# A nanobody against a DUF1320 domain-containing protein

We began with a nanobody that rested all three of its CDR loops on the helices and loops of our target, a DUF1320 domain-containing protein.

The target: MTYATLPMLVKRFGEQTLIQLTDRADPPAGEIDGSIVDQELGNTDAVINGYVGNRYRLPLNPLPDMVADLALSIAIYKLHVFAPDQKIKDDYERALKTLKDISDGVAKLDAAGVEPASSGANGVRFIDRERPLTPENLHGFI

The starting nanobody: QVQLQESGGGLVQPGGSLRLSCAASGTSRVIDLDGWYRQAPGKERELVASIRFSGVANYAESVEGRFTISRDNVKNTLYLQMNSLKPEDTAMYYCRDKFSDSWGQGTQVTVSS

The predicted pose of the binder on its target:
Amino acid sequence: MTYATLPMLVKRFGEQTLIQLTDRADPPAGEIDGSIVDQELGNTDAVINGYVGNRYRLPLNPLPDMVADLALSIAIYKLHVFAPDQKIKDDYERALKTLKDISDGVAKLDAAGVEPASSGANGVRFIDRERPLTPENLHGFI
Amino acid sequence: QVQLQESGGGLVQPGGSLRLSCAASGTSRVIDLDGWYRQAPGKERELVASIRFSGVANYAESVEGRFTISRDNVKNTLYLQMNSLKPEDTAMYYCRDKFSDSWGQGTQVTVSS
């Protein structure tokens, strides 16, 4: 699942900023290193999936715009090999807080039309008396 | 996965002009349409023009002054304006996504009377 892309990063933060964050050549190439961006966007996708996947079916469909915004805030922070300015740090922390709230059920993505994760696929609702949290599995108490 | 579609080729007389377009579609974190290449029959594929995200362009010596490369990062589209075409420019023209090293199917440019 791809939540954010390089064109989105360039539109939000500017090409020169991305060159400064990613051009690690000696001498400098004067261009964005797409392999560094791809790696950090992939890491960002994994972070987001780790938070939302316990509450929502992956891949998210449709992809909510707010999740794309969170991805941009996370990715630009992760691209810094030095201390970022305060706004980038604050937006990163706020994005993680939002993802935590989604994971805990304090905030919802359902206004974006996404499907909740299927619960109990590994046995909480059994049709055939495997060990679930149903009354059939409790019959040995009596 | 990225799909590339070249267009704008055709048959033109010497001295004529064509404008090639390359559109990228599909899902990818990084799309970087960085150049136009061409391949004449019996020859190796060669770089015609390249362009960075910054807009800095470079041209093969054989086309400098006649061709202009440009890119639209919002539309993920690459263009090649070809002026003063010569029979030597006859080839299949390809665009490339630098990141995936993917090519389109090409668009034929033929310059003859």

Every structure and outcome I'll describe was computed, not measured.

In the binder's CDR1, R29 formed salt bridges with target D38 and D45, while V30 lay against target L6, V37 and D38. In CDR2, F53 covered target L6, E15 and I32, and the backbone of S54 hydrogen-bonded to that glutamate. From CDR3, K98 paired with target E31, and F99 leaned on target G34.

In each round, a script made substitutions in the best design so far, which I'll call the incumbent.

## Round 1: F53H/K98N

My guess, from the prediction, is that F53H/K98N weakened binding. The variant could not be placed reliably. Histidine offered less hydrophobic surface to target L6 and I32, and neutral asparagine could not keep the salt bridge to target E31. Either loss may have mattered.

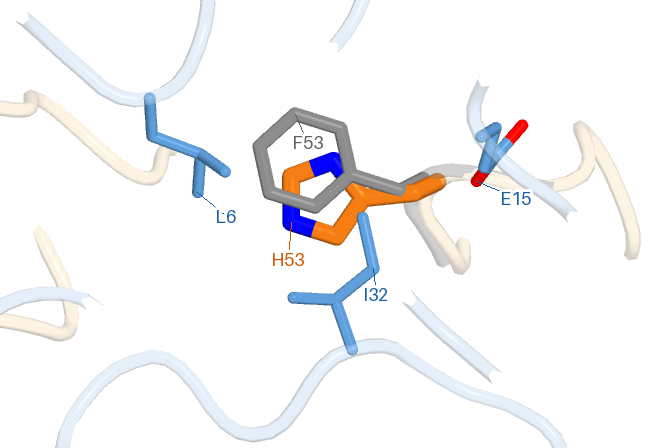
F53H overlaid on the earlier pose, with the old side chain gray, the new one orange, and target L6, E15 and I32 blue. Each close-up shows one of several predicted models, with close polar atoms joined by dashes; only those that persist from model to model count as bonds in the text.

## Round 2: V30R/F99R

Per the model, V30R/F99R probably lowered affinity. Valine had fitted against target L6, V37 and D38, and phenylalanine against target G34. No convincing complex emerged, perhaps because long, charged arginines suited those close contacts poorly. We kept the starting design.

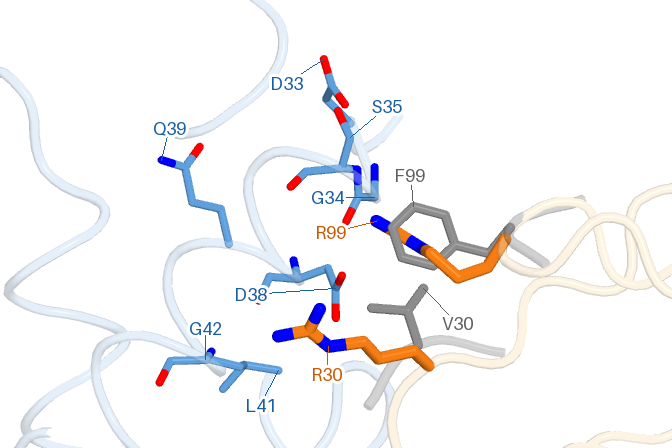
V30R/F99R overlaid on the earlier pose, near target G34, S35, D38 and L41.

## Round 3: V30T

With V30T introduced, binding was predicted to improve, and this became the incumbent. Threonine kept valine's contacts with target L6, V37 and D38, while binder R52 gained packing against target E15. Threonine has nearly valine's shape, and its hydroxyl may have suited a spot bordered by an aspartate.

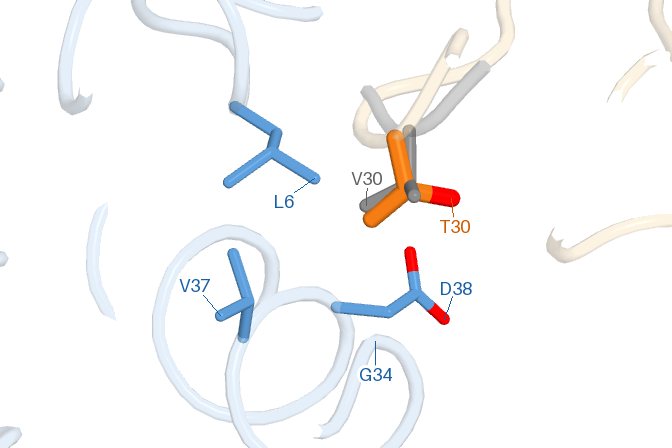
V30T beside target L6, G34, V37 and D38.

## Round 4: K98R

Next we scored K98R, and the verdict was a large predicted loss. Lysine had formed a salt bridge with target E31. Arginine kept the charge, yet the model could no longer position the binder with confidence. Shape may have mattered, but the contacts did not explain it.

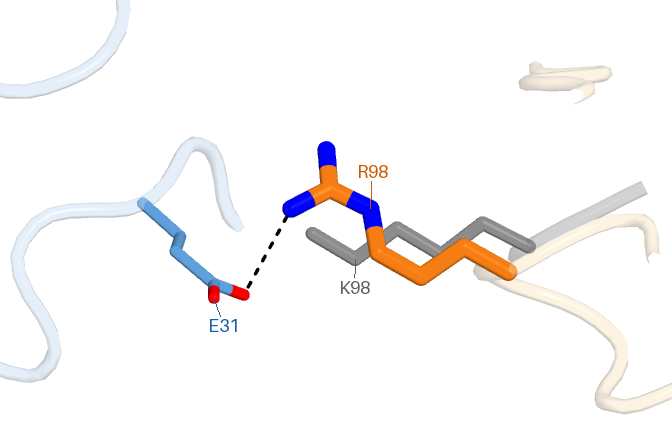
K98R beside target E31.

## Round 5: R52L/K98M

My reading of the prediction is that R52L/K98M weakened binding greatly. In the incumbent, R52 made a salt bridge to target E15 and a hydrogen bond to the backbone of target G30, while K98 paired with target E31. Hydrophobic replacements could supply none of these, which plausibly explains why the variant's placement was uncertain.

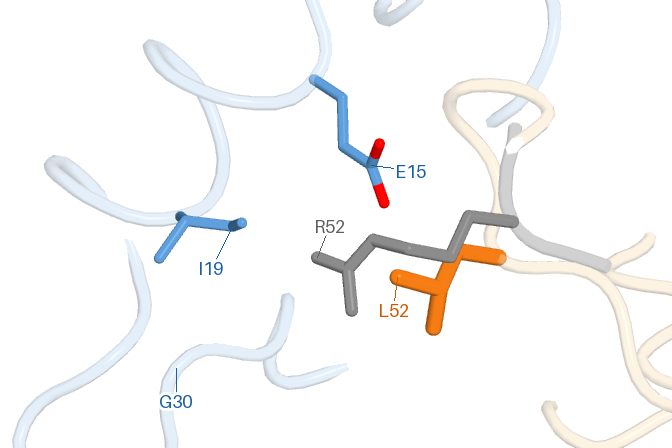
R52L overlaid on the earlier pose, with target E15, I19 and G30.

## Round 6: T27S/F53R

According to the model, T27S/F53R probably cut affinity sharply. Binder T27 had no consistent contact, whereas F53 by now lay on target L6, P7, V10 and I32. I suspect the charge brought to that hydrophobic patch, though with paired substitutions and no dependable structure, that remains an inference.

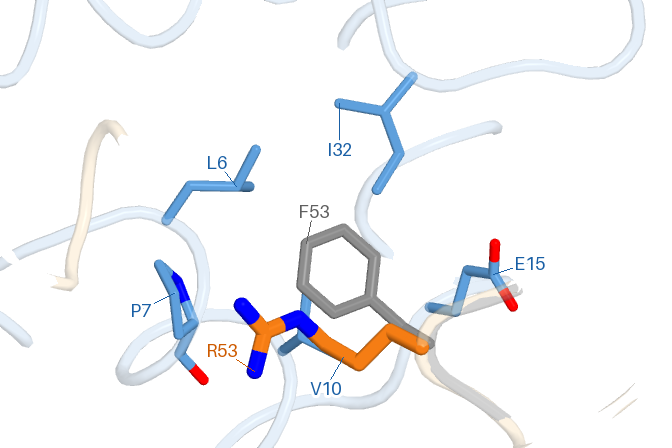
F53R overlaid on the earlier pose, with target L6, P7, V10, E15 and I32.

## Round 7: T30N/F99Y

Once T30N/F99Y went in, binding was expected to be far weaker. No clear binding arrangement emerged. Asparagine lacked the compact branching that threonine had set against target L6, V37 and D38, and tyrosine added a hydroxyl to a ring that had met target L6 and G34. Either could have spoiled the fit.

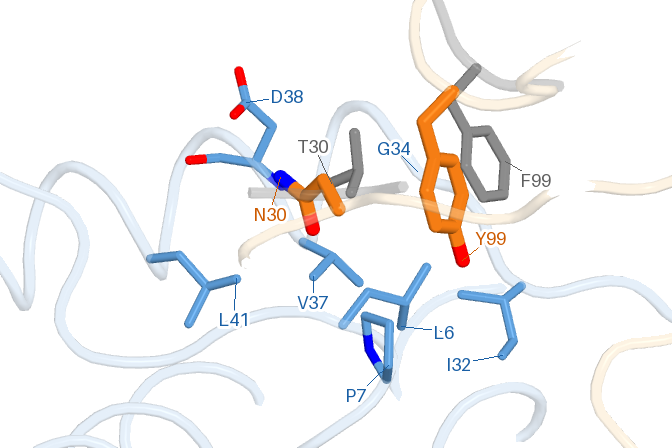
T30N/F99Y overlaid on the earlier pose, near target L6, G34, V37 and D38.

## Round 8: I31F/R52L

For I31F/R52L, the computed verdict was a heavy loss. Binder I31 had only grazed target P7, while R52 had engaged target E15 and G30. The variant's position was unreliable. Losing arginine's polar contacts was again a plausible cause, but R52L was never tried alone, and the bulkier phenylalanine may have contributed.

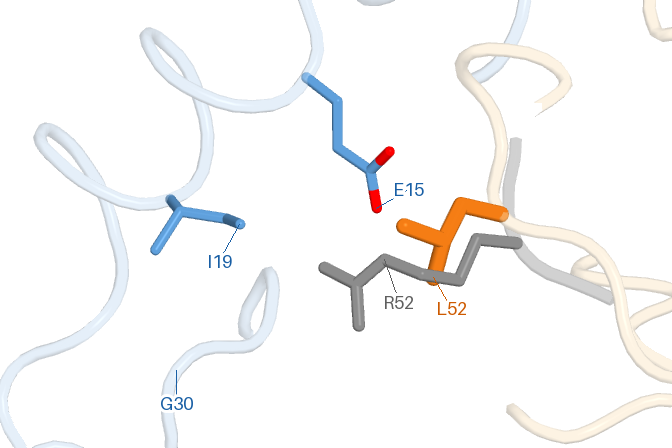
R52L beside target E15, I19 and G30.

## Round 9: S28L/F53M

Going by the prediction, I'd say S28L/F53M strengthened binding, and it became the incumbent. Leucine, like serine, only brushed target T5. Methionine kept target L6, P7 and V10 but let go of I32. Its flexible, nonpolar chain may have let the loops resettle, though neither substitution was isolated.

Nearby, binder I31 gained packing on target P7, binder R29 traded packing on target G42 for D38, and binder T30 lost target L6.

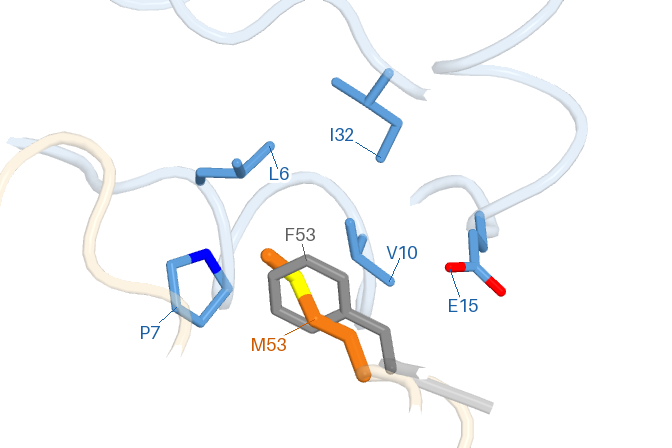
F53M among target L6, P7, V10, E15 and I32.

## Round 10: R29Y/F99V

Per the model, R29Y/F99V probably lowered affinity a great deal. Binder R29 had lain along target T2, D38 and L41, forming salt bridges with D38 and D45 that tyrosine could not replace. Valine also had less reach than phenylalanine toward target L6 and G34. Both were plausible reasons why no trustworthy complex appeared.

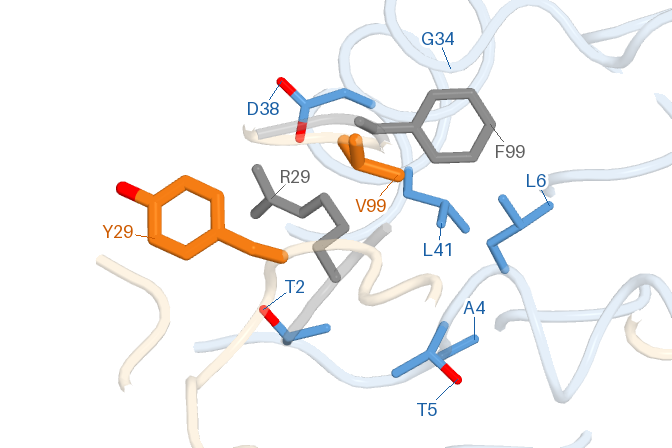
R29Y/F99V overlaid on the earlier pose, near target T2, L6, G34, D38 and L41.

## Round 11: L28I/R29N

With L28I/R29N in the binder, predicted binding fell steeply. The model found no secure placement. Since binder L28 had hardly touched target T5, the likelier cause was the short, neutral asparagine giving up arginine's salt bridges to the target's acidic helix.

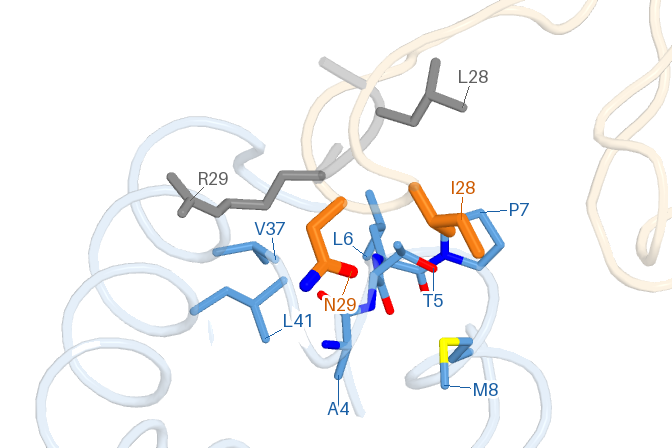
L28I/R29N overlaid on the earlier pose, near target T5, L6, P7 and L41.

## Round 12: D32Y/A57T

We scored D32Y/A57T, and the verdict was a predicted gain, so both were carried forward. Aspartate had made no lasting contact, whereas tyrosine lightly touched target E15, and binder S54 gained packing on that same glutamate. Binder position 57 had no steady contact before or after. Removing a negative charge near target E15 may have helped, but I can't divide the credit.

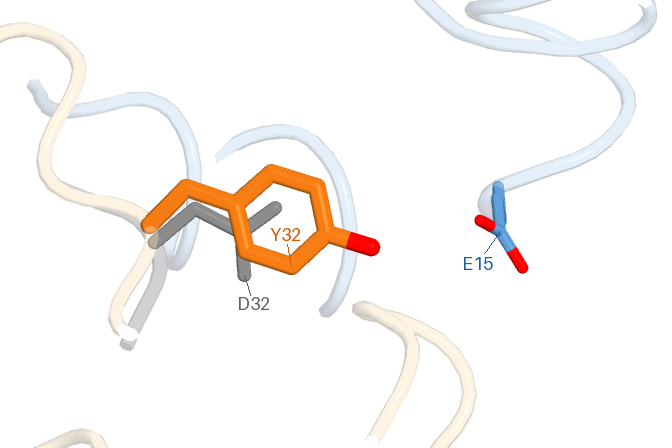
D32Y beside target E15.

## Round 13: K98Y

My guess, following the model, is that K98Y weakened binding severely. Tyrosine still reached target E31, packing against it and forming a hydrogen bond, but the salt bridge was gone. Binder S54 also lost its hydrogen bond and packing with target E15. A neutral contact apparently could not stand in for lysine's.

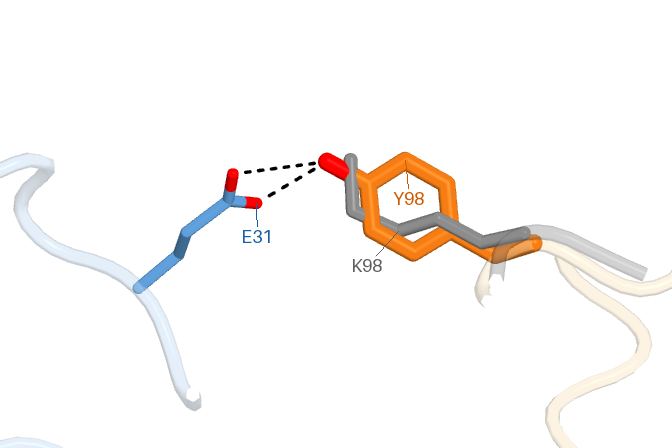
K98Y beside target E31.

## Round 14: T30R/K98P

The model suggested that T30R/K98P lowered affinity drastically. It left the docking unresolved. Arginine may have crowded threonine's place against target V37 and D38, while proline removed the charge facing target E31 and could have distorted CDR3.

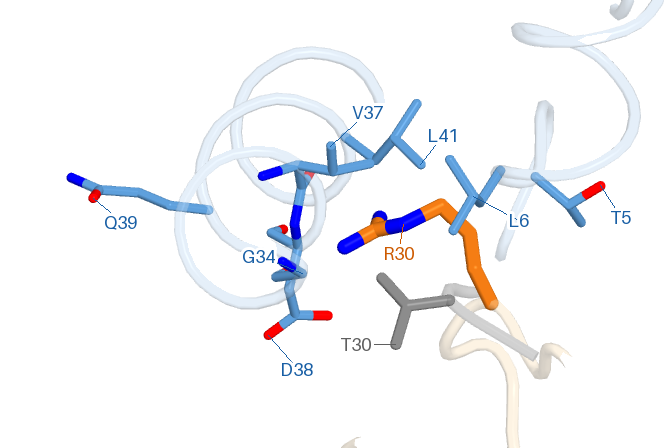
T30R overlaid on the earlier pose, near target L6, V37, D38 and L41.

## Round 15: M53I/S54H

When M53I/S54H was introduced, binding was predicted to become much weaker. Without a credible structure, I can only infer why. Branched isoleucine may have fitted target L6, P7 and V10 less well than methionine, or histidine may have been too large to reproduce serine's hydrogen bond to target E15.

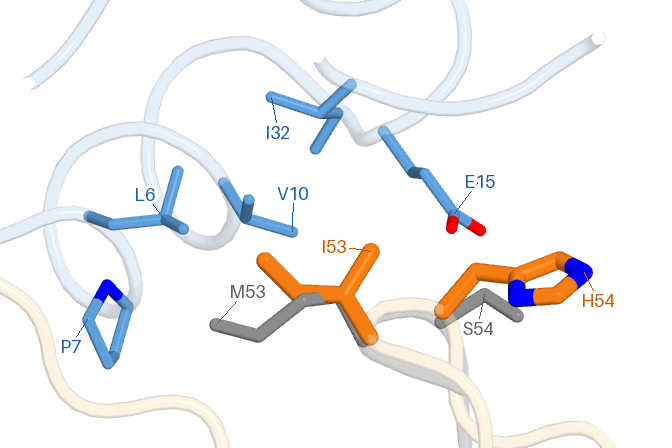
M53I/S54H overlaid on the earlier pose, with target L6, P7, V10, E15 and I32.

## S28L/V30T/D32Y/F53M/A57T together

The best design overall was the incumbent from round 12. Its predicted binding was far better than the starting design's, with moderate confidence in the modelled interface.

Its sequence: QVQLQESGGGLVQPGGSLRLSCAASGTLRTIYLDGWYRQAPGKERELVASIRMSGVTNYAESVEGRFTISRDNVKNTLYLQMNSLKPEDTAMYYCRDKFSDSWGQGTQVTVSS

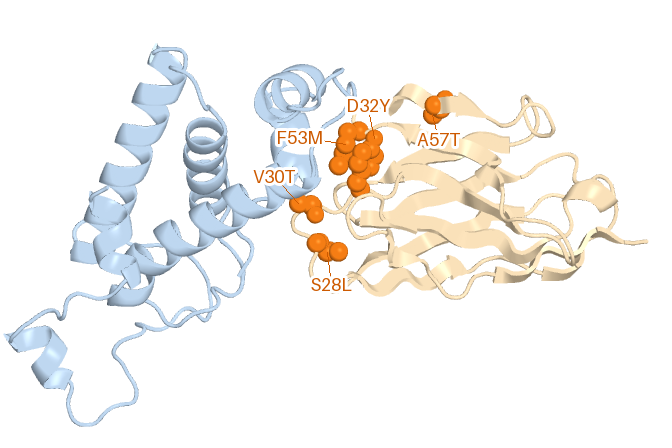
The whole final complex, with the target pale blue, the binder pale orange and the S28L/V30T/D32Y/F53M/A57T side chains as orange spheres.

So what did this target want? The predictions favored positive side chains facing its acidic residues: binder R29 at target D38 and D45, binder R52 at target E15, and binder K98 at target E31. The evidence was cleanest for lysine, which even arginine could not replace.

Between those charges, they favored nonpolar packing, with binder M53 on target L6, P7 and V10, binder I31 on target P7, and binder F99 on target L6, I32 and G34. The binder's framework N73 also met target P7. Small hydroxyl-bearing residues completed the interface, with binder T30 against target V37 and D38, and binder S54 at target E15.

The predictions argued against giving up those positive charges, putting arginine at binder positions 30, 53 or 99, or enlarging positions 30 and 54, although most of those warnings came from paired substitutions.